The starting design is a 67-residue minibinder directed at a polymer-forming cytoskeletal protein from Treponema.

Target sequence, possibly a single domain of the protein: MKKSNKNKEKNVTVLGKETVFDGVMKFSETLQIDGKFNGAIDSQGALIISKTADCRVQYVKAASIVVEGAVAGSLSAVDKVDLKPQSSVRGDITAGRIRIADNVSFEGSVKMIRNSGFTEKNLFSISSGQLKEQLTRQ

Starting binder sequence: SDTVPLDIEIDDEPQTVELVRQGNDYVYDFVYNDDDYRLVLRPRGDYRDLFRYKNGERQFRARYERQ

The two are predicted to dock like this:
């Protein structure tokens, strides 16, 4: 009877759309922000800033950051920052890898960690999940 | 020739494109899903700016600072 139910509840903690948070938040697992956030985030886990979110941060530190909504401030991810379509970012990004999808509004400085060569592969990506099936028509 | 390679991903498929020098810029034009895209790499001394335009409108400017 030792089945692990924890995987379901542990995968995402959601700060709901009606939430307005002011302060410093720390977490170690996946956090999704749907509401308004003002302050700072210090984490070893994954952060999702969803479409409904509006974040104004002095800094975010995380292992990975996915942005679907709006954020202003400094983003730092040891692994990856992924800017999804329709997202908006104003500020500086430091990451091991950065992906910027189609229809993203971004203005700011970028600093790469560990992959600091002249290659900008991590800075440019065009992705559309809906068009994945069309690649086979060639 | 006057080109700079740029590694990109389109629909999670990596590829390398060659940006061709146009004045002080390095430019690569392509079509994706019926939209016209332009990549511009602009060296500016202490940093480089990478722009992406879609149908003539700027989508982003990523300022890439190097020490």

The binder sits against the target by pairing strands. On its sixth strand, Arg61 and Arg63 form backbone hydrogen bonds with target Phe106, Gly108 and Val110, while Glu9 and Asp11, in and just after its first strand, pair with target Ile126. Binder Phe30, Leu39 and Phe60 help cover a hydrophobic target surface made of Ile100, Phe106, Phe124 and Ile126. Salt bridges join binder Glu9 and Asp12 to target Arg99, binder Lys54 to target Asp102, and binder Arg61 to target Glu107.

All structures and all changes in binding described here are computed predictions, unconfirmed by measurement. Each candidate makes its swaps in the working design, the best binder up to that point.

## Candidate 1: position 52

Swapping arginine 52 to lysine is computed to be favorable. The arginine hydrogen-bonds to the backbone of target Ile100 and Ala101, whereas the lysine forms a salt bridge with target Asp102 and rests against Leu131. A compact positive group on the fifth strand plausibly suits this acidic loop, though the binder also shifts and gains contacts elsewhere. Lys52 enters the working design.

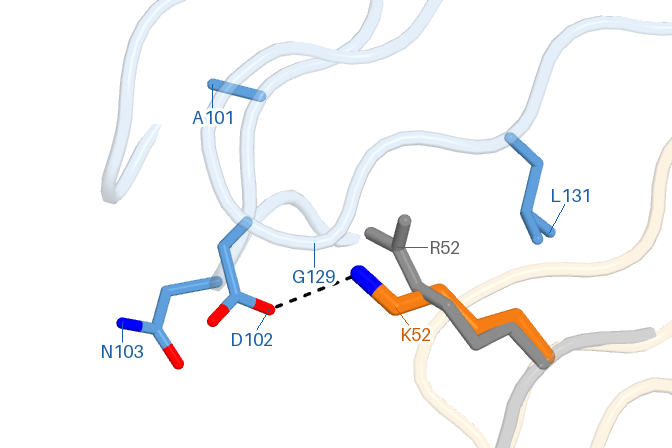
Arginine 52 to lysine near target Asp102 and Leu131, with the old binder laid onto the new pose (old side chain gray, new one orange, target residues blue). Each close-up shows one of several predicted models, with close polar atoms joined by dashes; the text counts only contacts that most of the models share.

## Candidate 2: positions 58 and 63

With arginine 58 to phenylalanine and arginine 63 to glutamine, predicted binding is reduced. Binder Arg58 gives up its salt bridge to target Glu107, and the phenylalanine finds no lasting partner. Binder Gln63 preserves the strand pairing and adds a hydrogen bond to target Ser109. Removing positive charge near a glutamate may be the cost, but the pose also moves, and neither swap is kept.

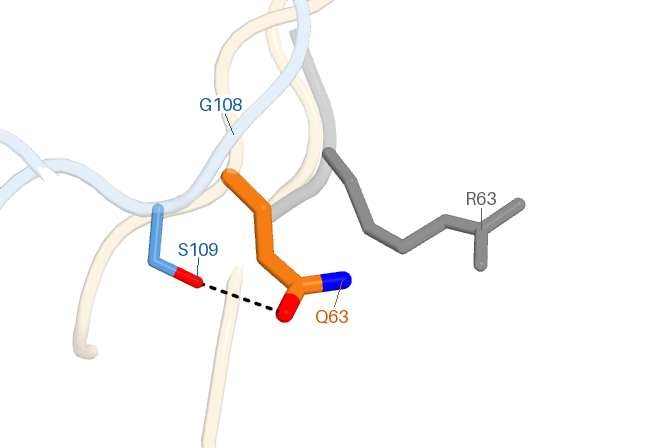
Arginine 63 to glutamine beside target Gly108 and Ser109.

## Candidate 3: positions 52 and 59

Combining lysine 52 to glutamate with glutamine 59 to histidine ranks far worse. In the working design, Lys52 pairs with target Asp102, and Gln59 hydrogen-bonds to target Asn103 and Phe106. The candidate cannot be placed reliably, so repulsion between the new glutamate and target Asp102 is only an inference. Both swaps are dropped.

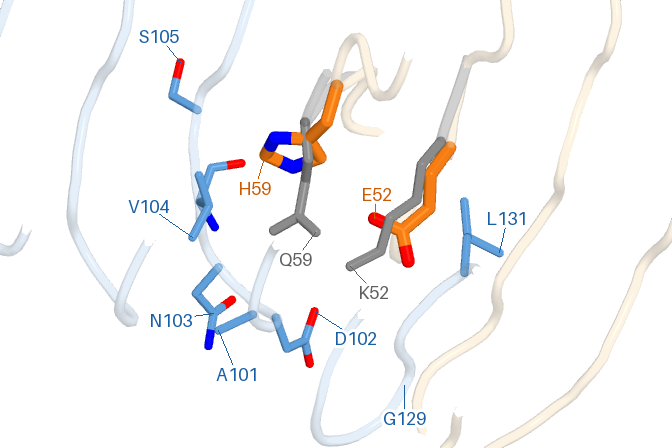
Lysine 52 to glutamate and glutamine 59 to histidine, laid onto the earlier pose near target Asp102 and Asn103.

## Candidate 4: positions 9 and 64

Glutamate 9 to aspartate and tyrosine 64 to serine leave predicted binding essentially unchanged. In a shifted pose, binder Asp9 retains the salt bridge to target Arg99, contacts Ser125 and pairs with the Ile126 backbone. Binder Ser64 only grazes target Val110, which the tyrosine packs against. Gains and losses may cancel, and the working design stands.

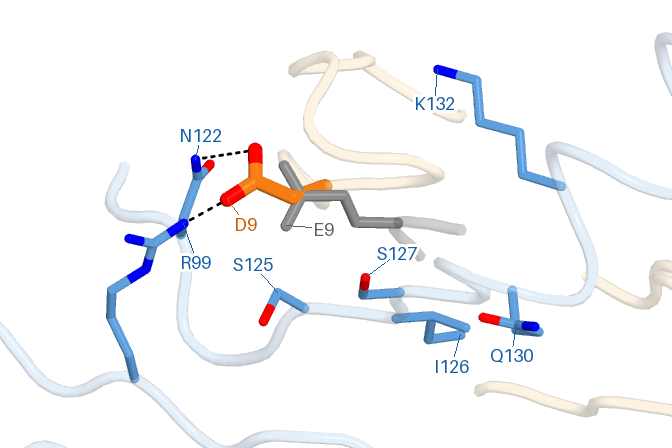
Glutamate 9 to aspartate with target Arg99, Ser125 and Ile126.

## Candidate 5: positions 6 and 54

After leucine 6 to isoleucine and lysine 54 to leucine, the modelled interaction gets much weaker. Beforehand, binder Leu6 touches target Glu133, and binder Lys54 bonds to target Asp102 and Asn103. Leucine can supply neither the lysine's salt bridge nor its hydrogen bond, a likely penalty, although no dependable pose emerges to show this. The pair is discarded.

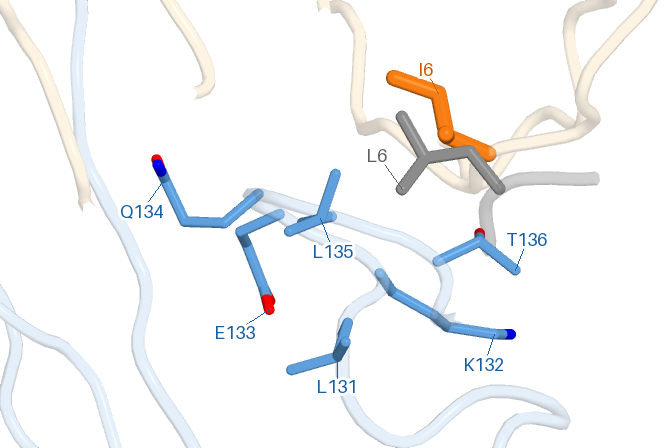
Leucine 6 to isoleucine alongside target residues Leu131 to Thr136.

## Candidate 6: positions 48 and 64

Arginine 48 to alanine with tyrosine 64 to histidine is computed to be strongly unfavorable. Binder Arg48 only brushes target Thr136 and Gln138, and binder Tyr64 lies on target Val110. The candidate's placement is uncertain, and these modest contacts do not explain so large a loss, especially as candidate 4 tolerates losing the tyrosine. Neither swap is retained.

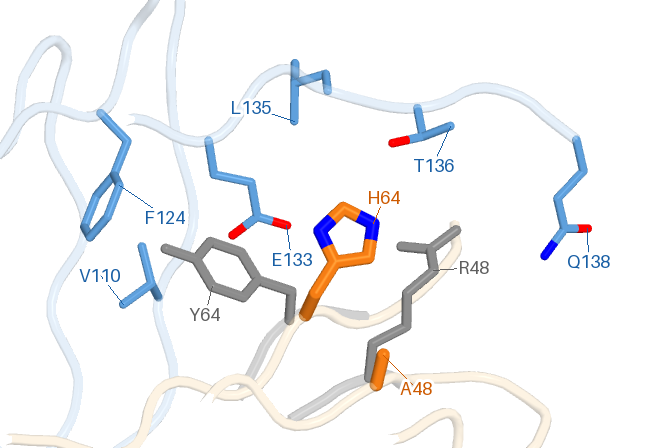
Arginine 48 to alanine and tyrosine 64 to histidine, laid onto the earlier pose near target Val110, Thr136 and Gln138.

## Candidate 7: positions 60 and 64

With phenylalanine 60 to isoleucine and tyrosine 64 to phenylalanine, predicted binding is greatly improved. The pose shifts, and binder Ile60 still covers target Ile100, Phe106 and Phe124, though no longer Ile126. Binder Phe64 reaches beyond target Val110 to Met112 and Leu123. A smaller branched side chain and a ring without its hydroxyl may seat the sixth strand better on this nonpolar surface. Their contributions cannot be separated, and both are carried forward.

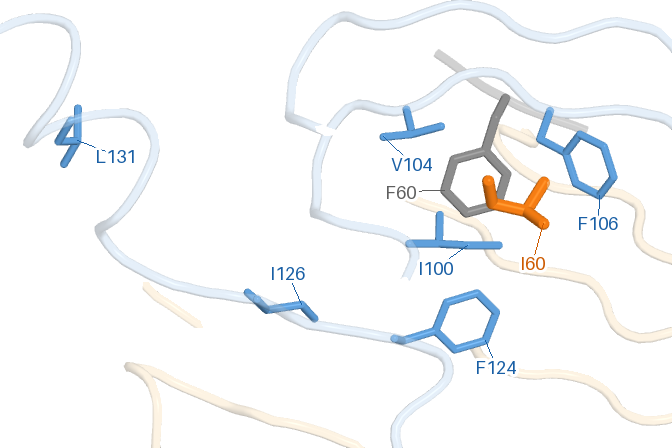
Phenylalanine 60 to isoleucine among target Ile100, Phe106, Phe124 and Ile126.

## Candidate 8: positions 10 and 39

Isoleucine 10 to leucine and leucine 39 to phenylalanine make the modelled interaction stronger. Binder Leu10 packs against target Ile126, which the isoleucine scarcely reaches, and binder Phe39, on the fourth strand, adds target Ile126 to the existing Phe124 contact. Fuller hydrophobic coverage appears to outweigh a lost salt bridge between binder Asp12 and target Arg99. Both swaps join the working design.

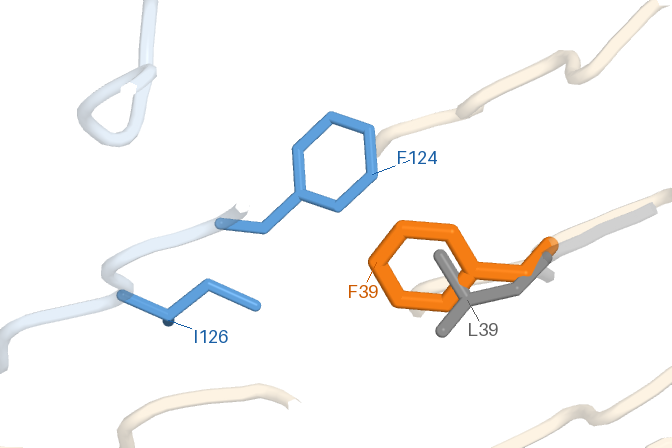
Leucine 39 to phenylalanine facing target Phe124 and Ile126.

## Candidate 9: position 61

Arginine 61 to histidine ranks about the same. The histidine keeps the backbone bonds to target Phe106 and Gly108 and still leans on Glu107, but the salt bridge to that glutamate disappears. This charge pair therefore seems dispensable here. The working design retains Arg61.

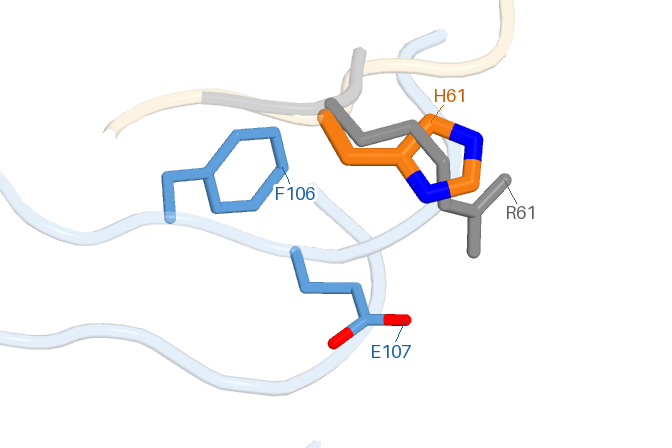
Arginine 61 to histidine next to target Phe106 and Glu107.

## Candidate 10: positions 5 and 30

Proline 5 to arginine together with phenylalanine 30 to proline sharply reduces predicted binding. Binder Pro5 makes only glancing contact with target Phe118, while binder Phe30 covers target Ile126. Proline in the third strand removes both an aromatic ring and a backbone hydrogen-bond donor, so it may damage the fold as well as the interface. No trustworthy pose results, and the swaps are set aside.

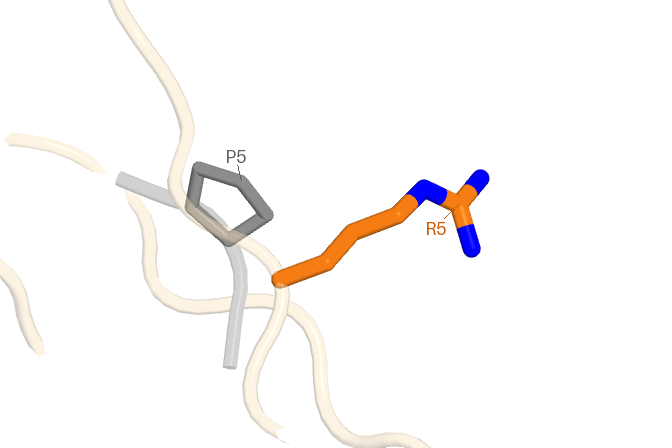
Proline 5 to arginine, with no target residue near enough to draw.

## Candidate 11: positions 59 and 65

The candidate carrying glutamine 59 to valine and glutamate 65 to glutamine ranks far worse. Binder Val59 keeps the backbone bond to target Phe106, and binder Gln65 loses only a marginal contact with target Lys111. Elsewhere, binder Asp11 and Lys54 stop packing against target Ser127 and Asp102, respectively. These small changes leave the size of the drop unexplained, and the working design stays.

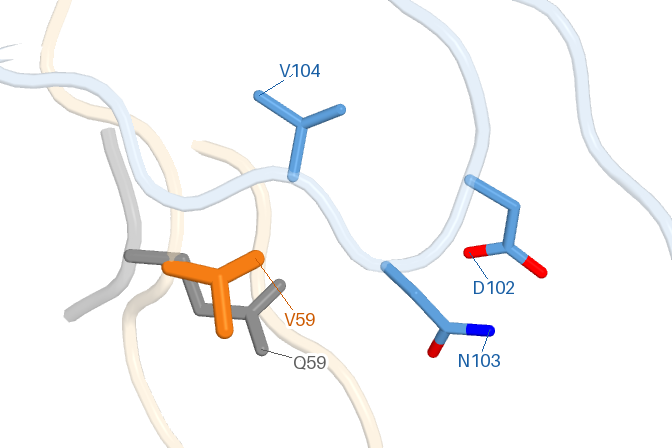
Glutamine 59 to valine near target Asp102, Asn103 and Val104.

## Candidate 12: positions 41 and 64

Leucine 41 to tyrosine plus phenylalanine 64 to tyrosine is computed to be unfavorable. Both original side chains contact target Phe118, and neither replacement does: binder Tyr41 has no stable partner, and binder Tyr64 lies on target Val110 and Met112. Uncovering that target ring is a plausible cause, and neither swap is adopted.

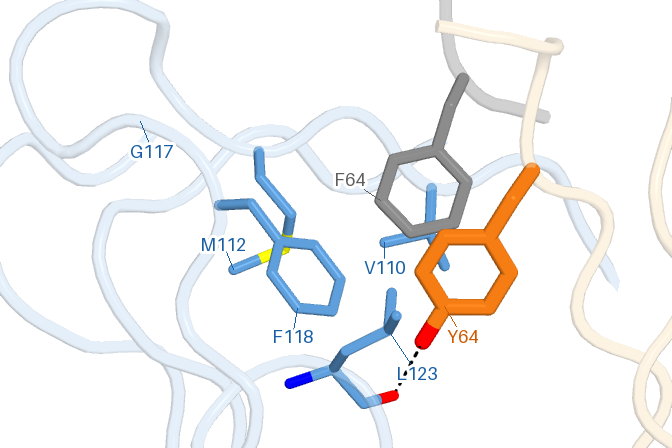
Phenylalanine 64 to tyrosine with target Val110, Met112 and Phe118.

## Candidate 13: positions 54 and 60

With lysine 54 to isoleucine and isoleucine 60 to phenylalanine, the modelled interaction gets far weaker. The swaps remove the amine that engages target Asp102 and Asn103 and restore a bulkier group against target Phe106 and Phe124. The resulting pose is unreliable. Because earlier designs dock with Phe60, losing the lysine is the likelier cause, though both could contribute. The candidate is dropped.

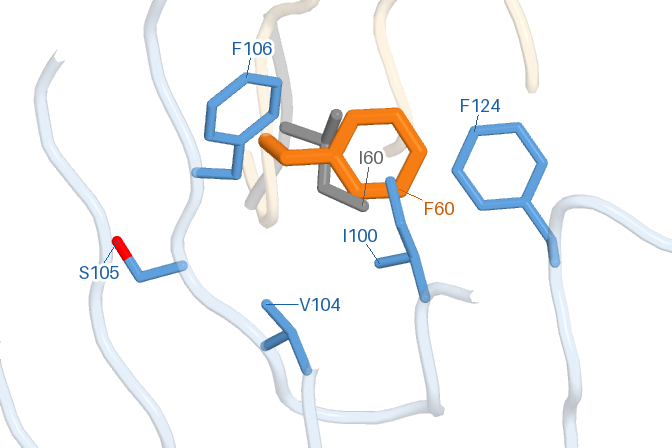
Isoleucine 60 to phenylalanine, laid onto the earlier pose beside target Ile100, Phe106 and Phe124.

## Candidate 14: positions 61 and 63

Swapping arginine 61 to methionine and arginine 63 to asparagine greatly reduces predicted binding. Strand pairing and local packing persist, but the salt bridge to target Glu107 goes. Candidate 9 loses that bridge without penalty, so it is an insufficient explanation. Removing both positive charges, or asparagine's low preference for strands, may matter more. Both arginines stay.

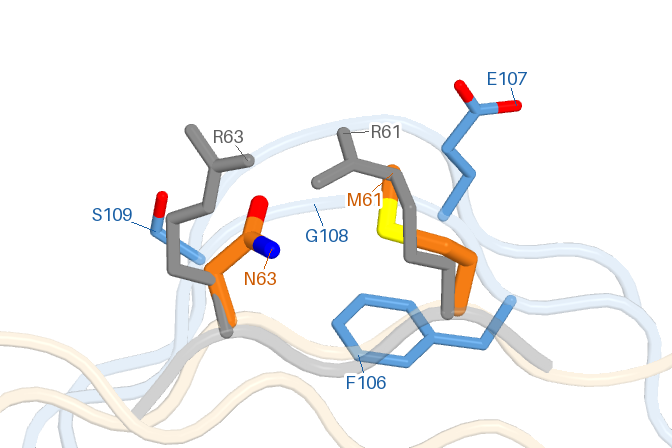
Arginine 61 to methionine and arginine 63 to asparagine along target residues Phe106 to Ser109.

## Candidate 15: positions 33 and 54

Asparagine 33 to aspartate with lysine 54 to isoleucine ranks much worse. Binder Asp33 maintains the loop contact with target Ser128, although binder Asp11 loses a hydrogen bond to that serine. Binder Ile54 hardly reaches target Asp102 and Asn103, forfeiting the salt bridge and hydrogen bond. This again points to the lysine without isolating it, and the swaps are not kept.

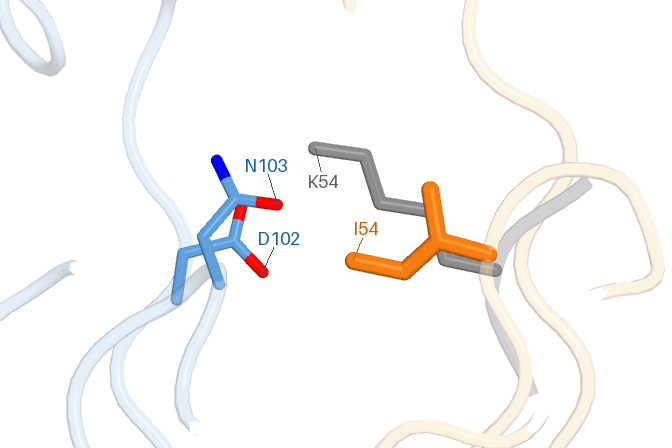
Lysine 54 to isoleucine opposite target Asp102 and Asn103.

## Candidate 16: positions 11 and 39

Aspartate 11 to asparagine and phenylalanine 39 to leucine weaken the modelled interaction. Binder Asn11 still pairs with target Ile126 but lacks the aspartate's hydrogen bonds to Ser128. Binder Leu39 touches target Phe124 without reaching Ile126, and the shifted pose takes binder Leu6 and Leu41 off target Phe118. Any of these losses could contribute, and the working design is left as it is.

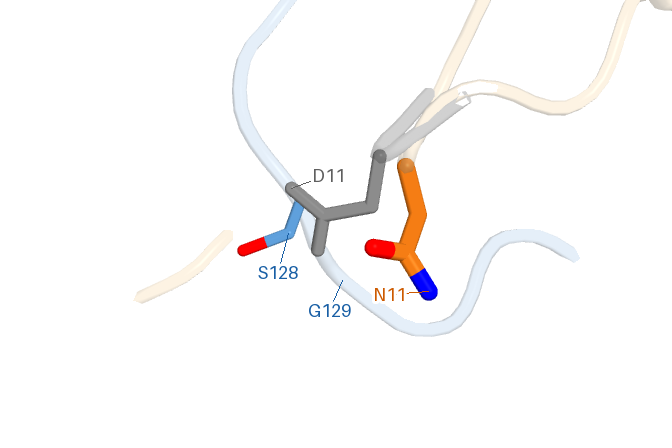
Aspartate 11 to asparagine near target Ser128 and Gly129, with the old binder laid onto the new pose.

## The final design and what the target favors

Candidate 8 is the best overall, ranking far better than the start, with a confidently predicted interface. It carries isoleucine 10 to leucine, leucine 39 to phenylalanine, arginine 52 to lysine, phenylalanine 60 to isoleucine and tyrosine 64 to phenylalanine.

Final binder sequence: SDTVPLDIELDDEPQTVELVRQGNDYVYDFVYNDDDYRFVLRPRGDYRDLFKYKNGERQIRARFERQ

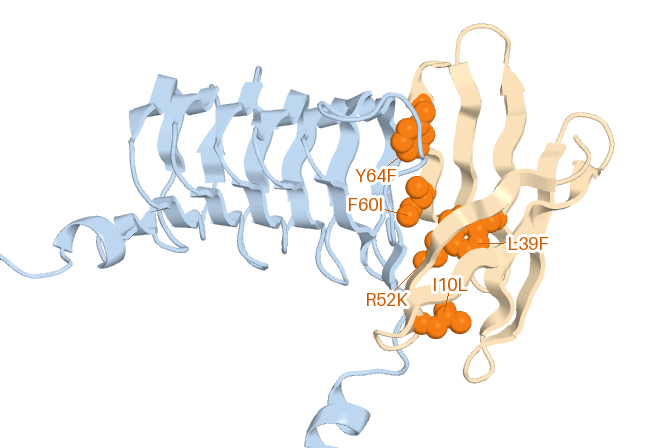
The final complex, with the target pale blue, the binder pale orange and side chains that differ from the start as orange spheres.

The predictions favor a binder that pairs its backbone with target Phe106 to Val110 through positions 59, 61 and 63, and with target Phe124 to Ile126 through positions 9 and 11. Between these edges they favor well-fitted nonpolar side chains: binder Leu10, Phe30 and Phe39 on target Ile126, binder Ile60 on target Phe106 and Phe124, and binder Leu41 and Phe64 on target Phe118. Fit appears to matter more than bulk, since position 39 grows while position 60 shrinks. The preferred polar contacts are binder Lys52 and Lys54 facing target Asp102, an acid at binder position 9 facing target Arg99, and binder Asp11 at target Ser128.

The predictions disfavor an acid at binder position 52, an aliphatic residue at 54, proline at 30, tyrosines at 41 and 64 together, and removing arginines in pairs from the sixth strand. Valine at 59 with glutamine at 65, and alanine at 48 with histidine at 64, also fare poorly for unclear reasons. All these cautions come from paired swaps, so blame on any single residue remains an inference.